A nanobody against a thioredoxin-like protein from Chloroflexota

The target, a thioredoxin-like fold domain-containing protein, or possibly one domain of it: MTIIFSENLCCYSCLEFEMKSVKLFVCSGCSECEAAITFMEMWQQTHPNCDTQIVSIFDDPREVVILGIKSTPALVIDDELIGQELSVEALDRHLKQVFDIAT

The starting nanobody: QVQLQESGGGLVQAGGSLRLSCAASRSLYSESSTNWYRQPPGMQRELVATIKGDDTTSYADSVKGRFTISRDRARNTVYLQMNSLKPEDTGVYYCNAIEVRPGTSLFDTYWGQGTQVTVSS

Predicted structure:
């Protein structure tokens, strides 16, 4: 088994390279969303190998319904709801946990 | 709270038309969407069409050019005009709405009980 590590990669499988999808669900009336958007834009710039999207809940209502999202900002990675109603601190913590990044 | 009530379903021959209505118990907040889903027999529910609070619309590829979503704000009603119907369009059609409570990060999701559309060949 071969494990490949990289500082700015989305996780890769031992046998195949898979690009992780990172989505931040937002809405315009959301007090935490402006800061979360700014944070995720910086995340995008520093992690260009991740497929990162900032998505309005009204542009992807199917995924909102399927995942049971009830508040924003919500973080979805590879179609799994990681957290919702996230502060920037919580968003940063979740991304570090998922991508095994040292603080 | 919002109650949604669908109507306008029925039996129609292939090539025919139906107009579905989704009546809301009050007007939705501006930050919202109203969505039509359908559930074909033995299959999962799928998104068909969306109209946002700003009247922006979108459609599933399978219905583009045949279906039109629209709104009558005076009646708190969203319509789905379905033309050139095919047997594949058969299913239970559900109205869904999502709206954000002003000044919060919270949104509510509402569902109607559905209306049957059957398209015979």
């Amino acid at each position: 088994m071969t494990i490949i590590f990289s500082e700015n990669l989305c996780c890769y499988s031992c046998l195949e390279f898979e690009m992780k999808s990172v989505k931040l669900f937002v809405c315009s009336g959301c007090s935490e969303c402006e800061a979360a958007i700014t944070f995720m834009e910086m995340w995008q710039q520093t992690h260009p190998n991740c497929d990162t999207q900032i998505v309005s809940i009204f542009d992807d209502p199917r995924e909102v319904v399927i995942l049971g999202i009830k508040s924003t900002p919500a973080l979805v990675i590879d179609d799994e709801l990681i957290g919702q109603e996230l502060s920037v601190e919580a968003l940063d913590r979740h991304l570090k946990q998922v991508f095994d990044i040292a603080t | 709270q919002v109650q949604l009530q669908e109507s306008g379903g029925g039996l129609v021959q292939a090539g025919g038309s139906l107009r579905l209505s989704c009546a809301a118990s009050r007007s939705l907040y501006s930050e919202s969407s109203t969505n039509w889903y359908r559930q074909p027999p033995g299959m999962q529910r799928e998104l068909v069409a969306t109209i946002k609070g700003d009247d922006t619309t979108s459609y599933a590829d399978s219905v583009k050019g045949r279906f039109t979503i629209s709104r009558d704000r005076a009646r708190n009603t969203v319509y789905l005009q379905m033309n050139s119907l095919k047997p594949e369009d058969t299913g239970v059609y559900y109205c869904n709405a999502i709206e954000v409570r002003p000044g919060t990060s919270l949104f509510d999701t509402y569902w109607g009980q559905g209306t049957q559309v059957t398209v015979s060949s």

The site combined a helical patch of the target, including Phe58, Asp59, Pro61 and Val65, with loops carrying Cys27, Ser28, Cys30 and Ile69 through Pro73. All structures and outcomes here were computed, and none was tested experimentally. Numbering runs sequentially along each chain, without an antibody scheme. Every substitution was in the nanobody, and each mutant was compared with the parent sequence, the best design up to that point.

We begin in CDR3 with Leu106 to Ile, where the leucine only grazed the target's Lys70 and Ser71. The substitution was predicted to be tolerated, with no real gain, and the parent stayed. Isoleucine made the same faint contacts.

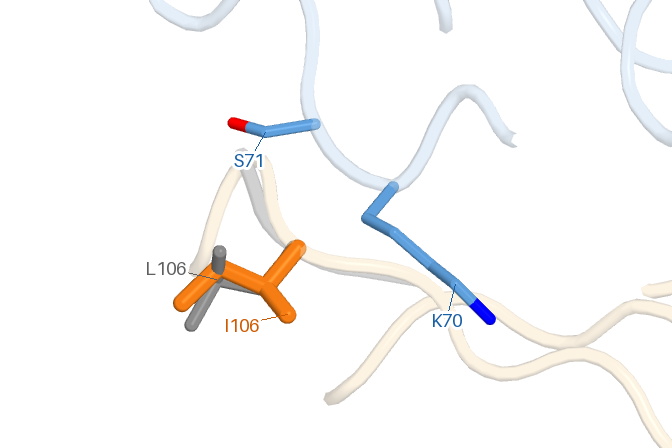
Leu106 to Ile beside target Lys70 and Ser71, with the old side chain gray, the new one orange and target residues blue. Throughout, dashed lines are the polar contacts of just the one model drawn; only those that persist from model to model count as bonds in the text.

Ser32 to Phe came with Ser105 to Phe. Ser32 in CDR1 brushed the target's Phe58, while Ser105 in CDR3 rested on its Cys30 and shared a backbone hydrogen bond with its Thr72. The mutant ranked worse. Phe32 remained peripheral and Phe105 added target Glu32, perhaps an unwelcome charged neighbor for a nonpolar ring.

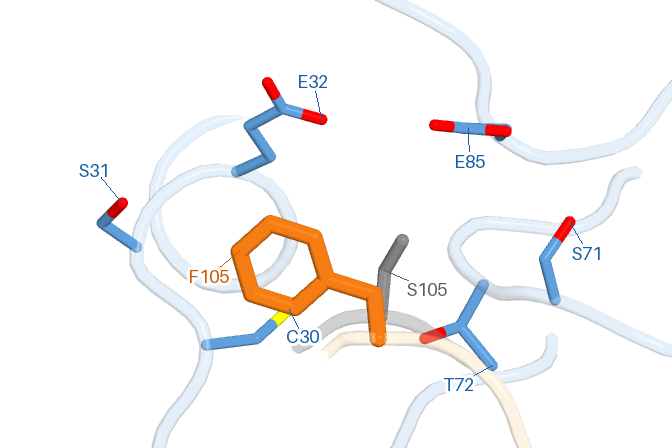
Ser105 to Phe near target Cys30, Glu32 and Thr72.

Ser105 to Tyr was paired with Phe107 to Trp. Phe107 lay against target Ile57, Val64 and Ile69 through Thr72, its backbone hydrogen-bonded to Lys70. Predicted affinity fell sharply. No reliable binding arrangement emerged, possibly because the larger rings crowded CDR3.

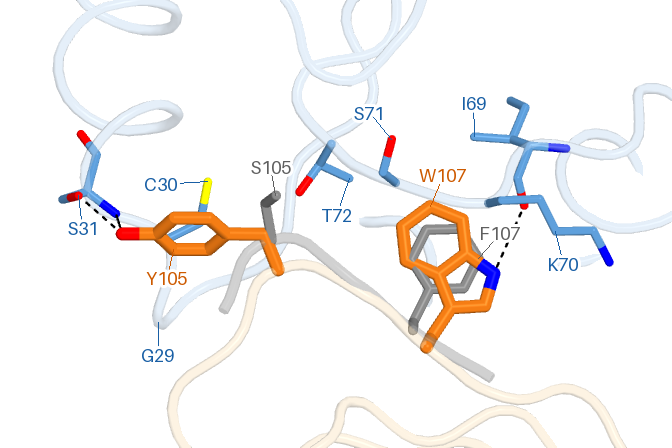
Phe107 to Trp and Ser105 to Tyr near target Cys30 and Ile69 through Thr72.

Gly53 to Tyr changed a CDR2 residue with no consistent target contact. It was predicted to be advantageous and entered the parent sequence. The tyrosine also stayed clear of the target, so contacts did not explain the gain.

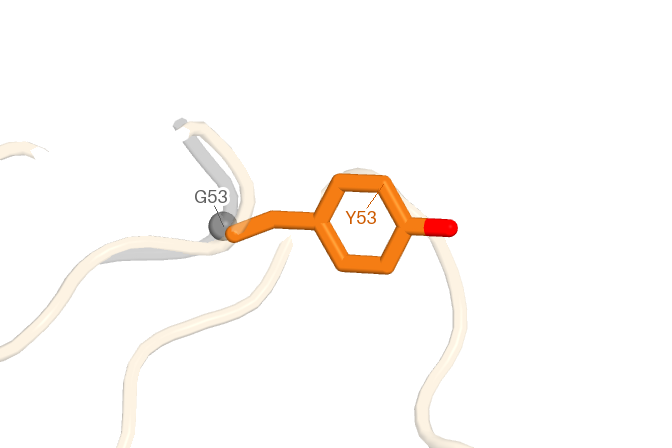
Gly53 to Tyr, with no target residue close enough to draw.

Ser33 to Arg replaced a small CDR1 side chain lying against the target's Phe58. The calculation strongly disfavored it. The complex could not be modelled with confidence, suggesting that a long, charged side chain fitted poorly beside that ring.

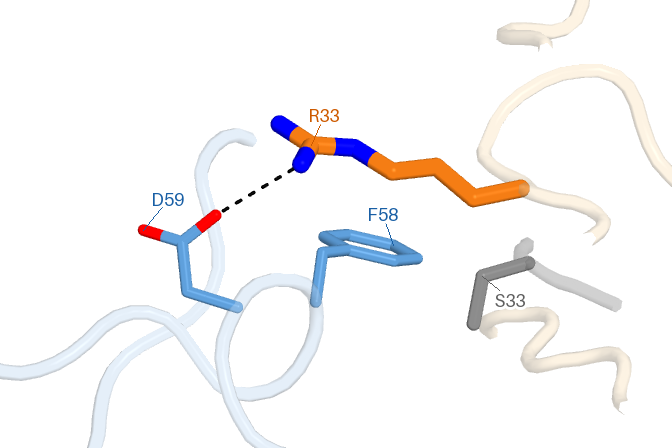
Ser33 to Arg near target Phe58 and Asp59.

Next came Glu31 to Asn with Val100 to Phe. Glu31 hydrogen-bonded to target Ser28 and touched Phe58, and Val100 spanned target Cys27 and Phe58. The pair was predicted to diminish binding greatly. Asn31 still reached Phe58 and bonded to the Ser28 backbone, but Phe100 kept only Cys27. Either the altered bond or the lost packing could have been responsible.

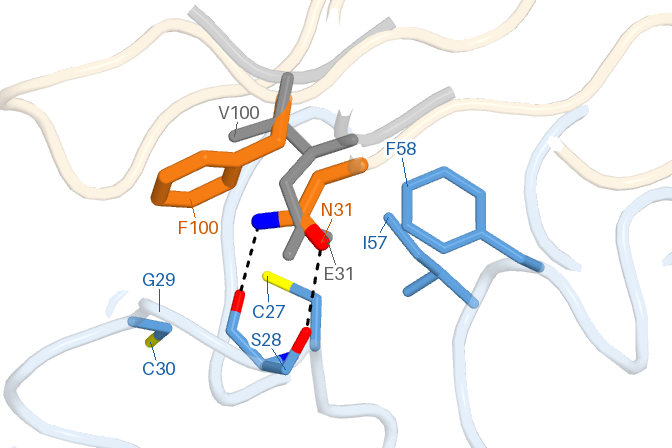
Glu31 to Asn and Val100 to Phe near target Cys27, Ser28 and Phe58.

Glu31 to Ile and Ser105 to Asn altered the hydrogen-bonding partners of target Ser28 and Thr72, respectively. This mutant ranked far worse. Asn105 preserved the Thr72 bonds and reached target Glu85, whereas Ile31 could not bond to Ser28, and framework Tyr37 lost its bond to the target's Pro61 backbone. Those lost bonds were plausible causes.

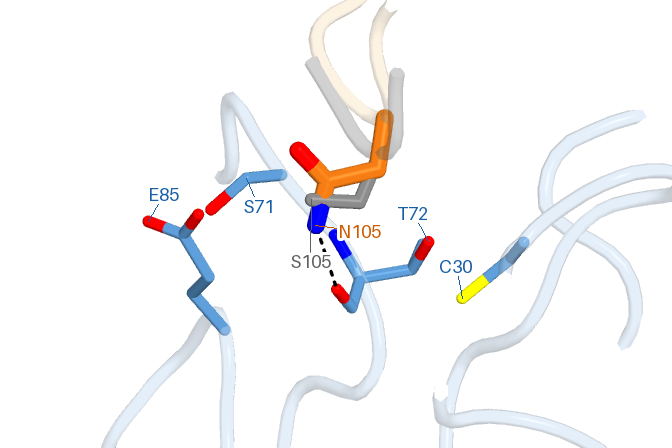
Ser105 to Asn near target Cys30, Thr72 and Glu85.

Ser33 to Ile accompanied Ile98 to Val. Both original residues touched target Phe58, and Ile98 also covered Pro61. The combination was predicted to be highly damaging. Ile33 gained Pro61, but Val98 scarcely reached Phe58, and framework Tyr37 and Leu47 lost contacts with the target helix. Shortening residue 98 may have loosened the hydrophobic center.

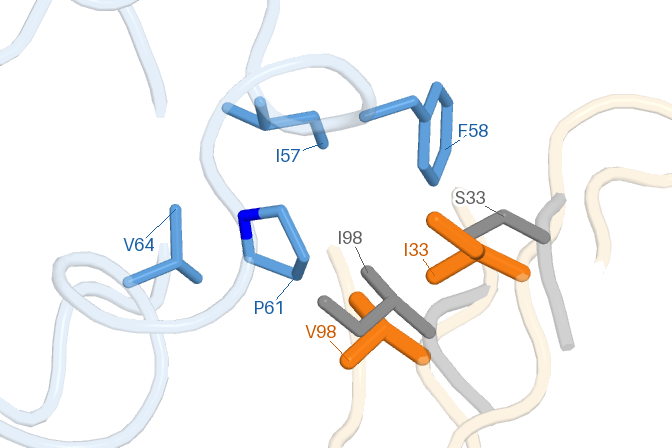
Ile98 to Val and Ser33 to Ile near target Phe58 and Pro61.

Ser32 to Phe, at the fringe of target Phe58, returned with Asn35 to Tyr, where the asparagine sat on target Pro61. Predicted affinity fell. Tyr35 bonded to the Phe58 backbone and the nanobody's Tyr53 reached Phe58, but Tyr37 and Leu47 again lost helix contacts. The added bulk may have tilted the nanobody.

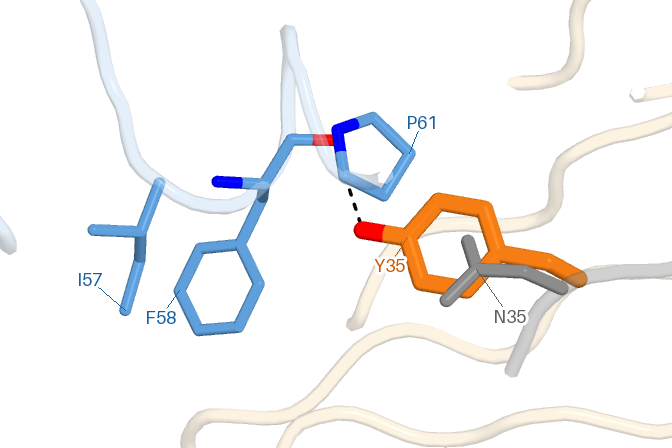
Asn35 to Tyr near target Ile57, Phe58 and Pro61.

Ser105 to Asn was then combined with Leu106 to Ile. In this parent, the serine met target Cys30 and Thr72, and the leucine leaned on target Ser71. The calculation favored the mutant, and both substitutions were carried forward. Asn105 kept the hydrogen bonds and now also packed against Thr72, while Ile106 made only glancing contact. A snugger polar fit at 105 was plausible, although asparagine was never tested alone.

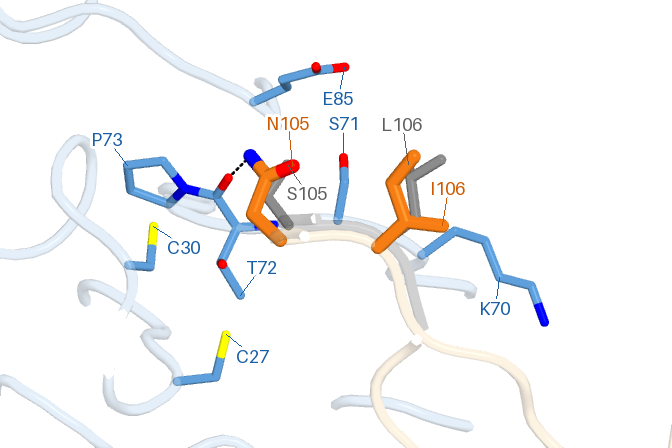
Ser105 to Asn and Leu106 to Ile near target Cys30, Lys70, Ser71 and Thr72.

Ile98 to Val and Val100 to Leu changed residues that shared target Phe58 and reached Pro61 and Cys27, respectively. The result ranked much worse. Val98 lost Pro61, Leu100 lost Phe58, and the nanobody's Tyr37 left target Arg62. Side-chain shape apparently mattered, since both replacements were still hydrophobic.

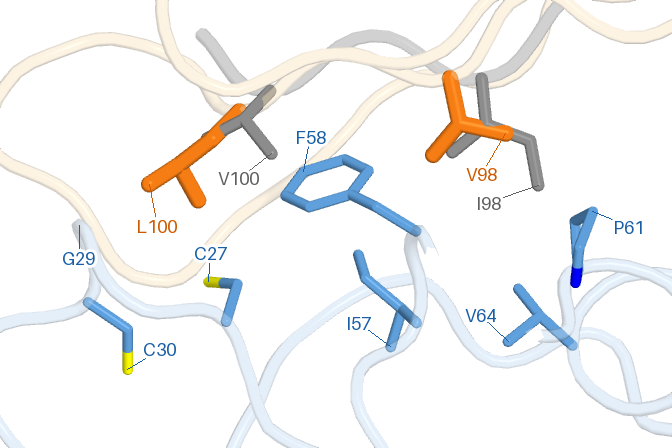
Ile98 to Val and Val100 to Leu near target Cys27, Phe58 and Pro61.

Asn105 to Arg replaced the residue nestled against target Cys30 and Thr72. Predicted affinity dropped steeply. Arginine reached target Glu32 and formed a salt bridge with Glu85, yet lost one hydrogen bond to the Thr72 backbone. An ion pair, it seemed, could not replace a compact local fit.

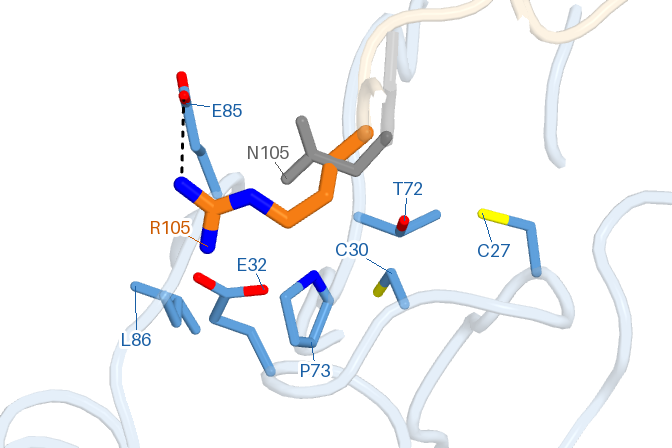
Asn105 to Arg near target Cys30, Glu32, Thr72 and Glu85.

Asn105 to Phe put a ring at the same junction of target Cys30 and Thr72. It was strongly disfavored by the calculation. Backbone bonding survived, but the side chain left Thr72 for the target's Glu32 and Glu85. With arginine's result, this suggested a preference for a small polar residue.

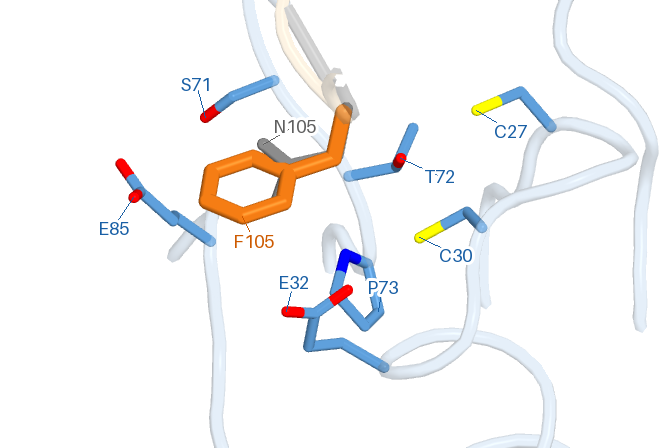
Asn105 to Phe near target Cys30, Glu32, Thr72 and Glu85.

Ser33 to Val came with Phe107 to Leu. The serine touched target Phe58, and the phenylalanine stretched from target Ile57 and Val64 to the Lys70 loop. The pair was predicted to boost binding and formed the new parent sequence. Val33 offered Phe58 a nonpolar surface. Leu107 kept the Lys70 backbone bond but gave up Val64 and Thr72, and some framework contacts disappeared. Closer complementarity may have outweighed those losses, though neither substitution could be credited separately.

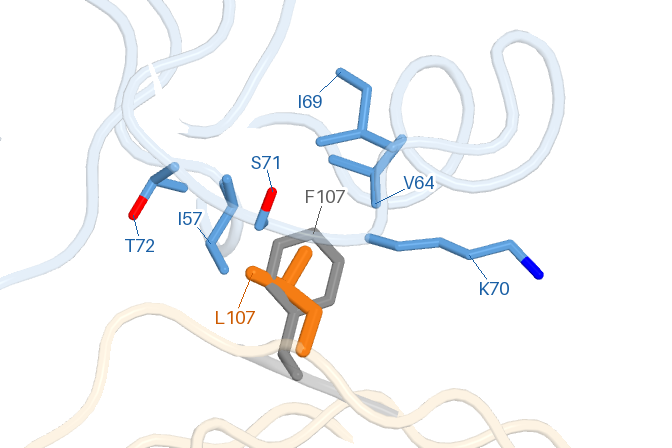
Phe107 to Leu near target Ile57, Val64, Ile69 and Lys70.

Lys52 to Phe was tried with Leu107 to Phe. Lys52 in CDR2 lay on target Phe58 and formed a salt bridge with Asp59, while Leu107 sat between target Ile57 and the Lys70 loop. The mutant ranked far worse, and no dependable complex was obtained. Earlier parents had accommodated Phe107, so suspicion fell on the missing salt bridge.

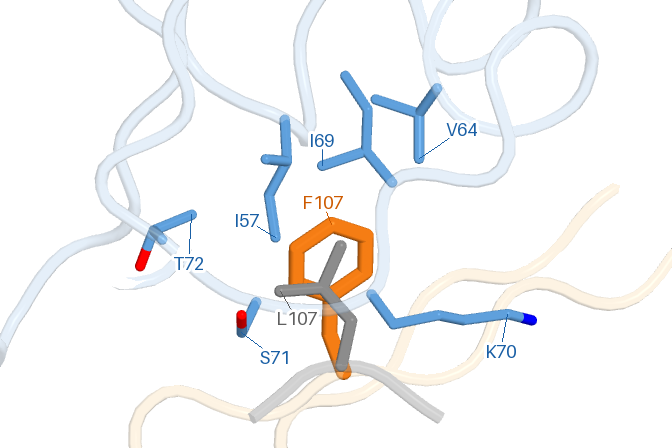
Leu107 to Phe near target Ile57, Val64 and Ile69 through Thr72.

Ser32 to Ile and Val33 to Arg changed neighbors that respectively skimmed and pressed on target Phe58. They were predicted to be severely damaging. The binding arrangement became uncertain, as it had with Arg33 alone, making arginine the likelier cause.

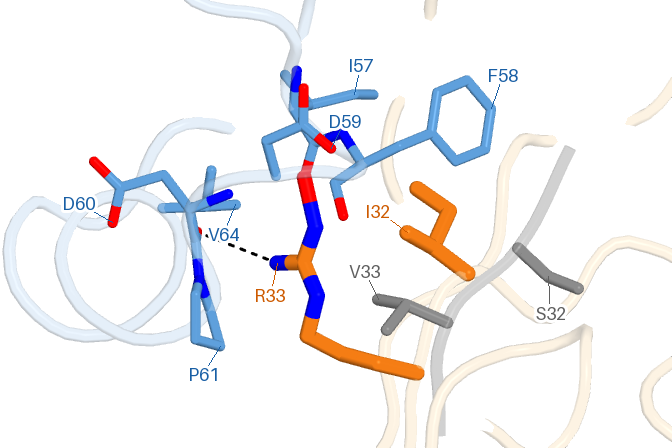
Val33 to Arg and Ser32 to Ile near target Phe58, Asp59 and Pro61.

Val33 to Gly and Asn35 to Lys altered the contacts with target Phe58 and Pro61, respectively. Predicted affinity fell a long way. Gly33 hardly met Phe58, Lys35 stayed on Pro61, and the nanobody's Ile98 shifted from Pro61 to Phe58. Lost packing and a charge against a nonpolar surface may both have contributed.

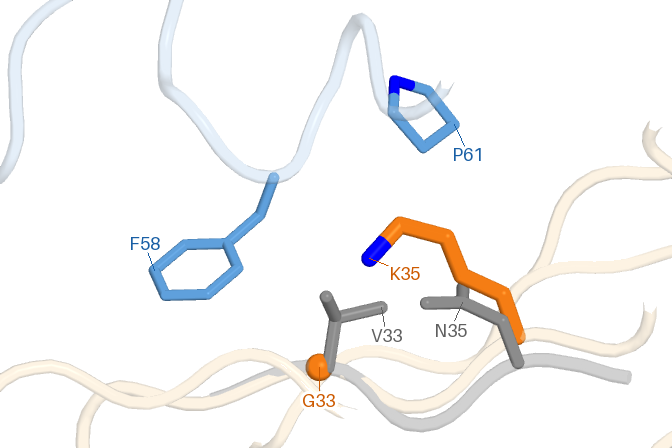
Asn35 to Lys and Val33 to Gly near target Phe58 and Pro61.

Asn35 to Trp, over target Pro61, was joined by Leu107 to Phe, beside target Ile57 and Ile69. The calculation heavily disfavored this mutant. Trp35 added target Val65, and Phe107 recovered Val64 and Thr72. These gains did not explain the decline, though crowding at 35 was possible.

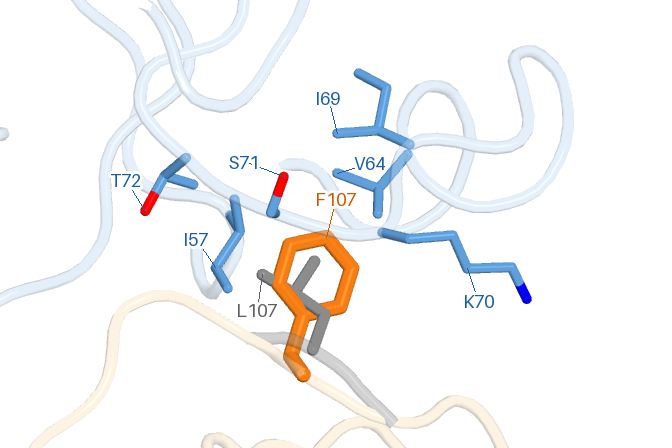
Leu107 to Phe near target Ile57, Val64, Ile69 and Thr72.

Asn35 to Arg and Ile98 to Pro replaced residues that both touched target Pro61, with Ile98 now also meeting Val64. The mutant ranked much worse and could not be placed confidently on the target. Arginine may have been too long, and proline may have distorted the base of CDR3.

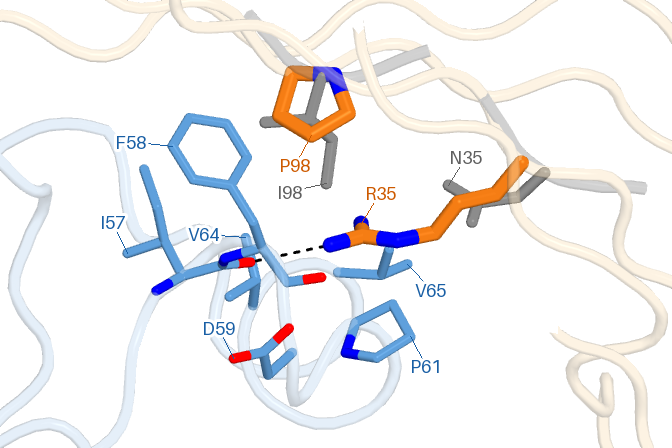
Ile98 to Pro and Asn35 to Arg near target Phe58, Pro61 and Val64.

The best design overall carried Ser33 to Val, Gly53 to Tyr, Ser105 to Asn, Leu106 to Ile and Phe107 to Leu. It ranked far better than the start, with a confidently predicted interface.

Its sequence was: QVQLQESGGGLVQAGGSLRLSCAASRSLYSESVTNWYRQPPGMQRELVATIKYDDTTSYADSVKGRFTISRDRARNTVYLQMNSLKPEDTGVYYCNAIEVRPGTNILDTYWGQGTQVTVSS

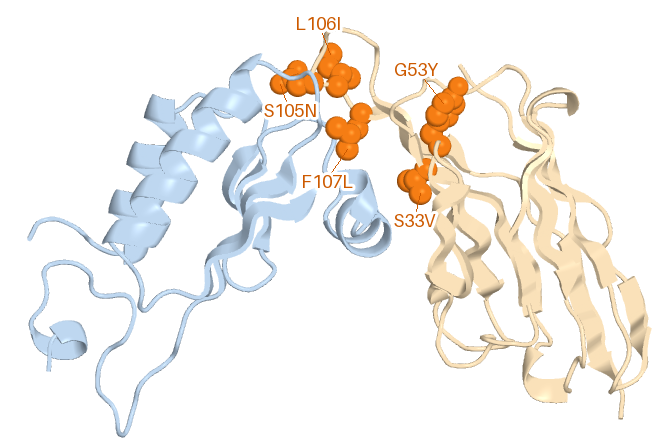
The final complex, with the target pale blue, the nanobody pale orange and side chains that differ from the start as orange spheres.

For this target, the predictions favored moderately sized aliphatic side chains: nanobody Val33 and Val100 on target Phe58, Ile98 on Pro61 and Val64, and Leu107 against Ile57 and Ile69, with framework Trp111 covering Val65. Around them, they favored polar partners: nanobody Glu31 for target Ser28, Lys52 for Asp59, Asn35 over Pro61 and Asn105 against Thr72, with backbone hydrogen bonds from 105 and 107 holding CDR3 along the target loop. Tyr53 was favored without a steady contact.

The predictions argued against arginine at 33 and large side chains at 105. More tentatively, because these changes came only in pairs, they disfavored bulk or positive charge at 35, a shorter residue at 98, a larger one at 100, and removing the charged residues at 31 and 52. Throughout, they favored a close fit over simply reaching more of the target.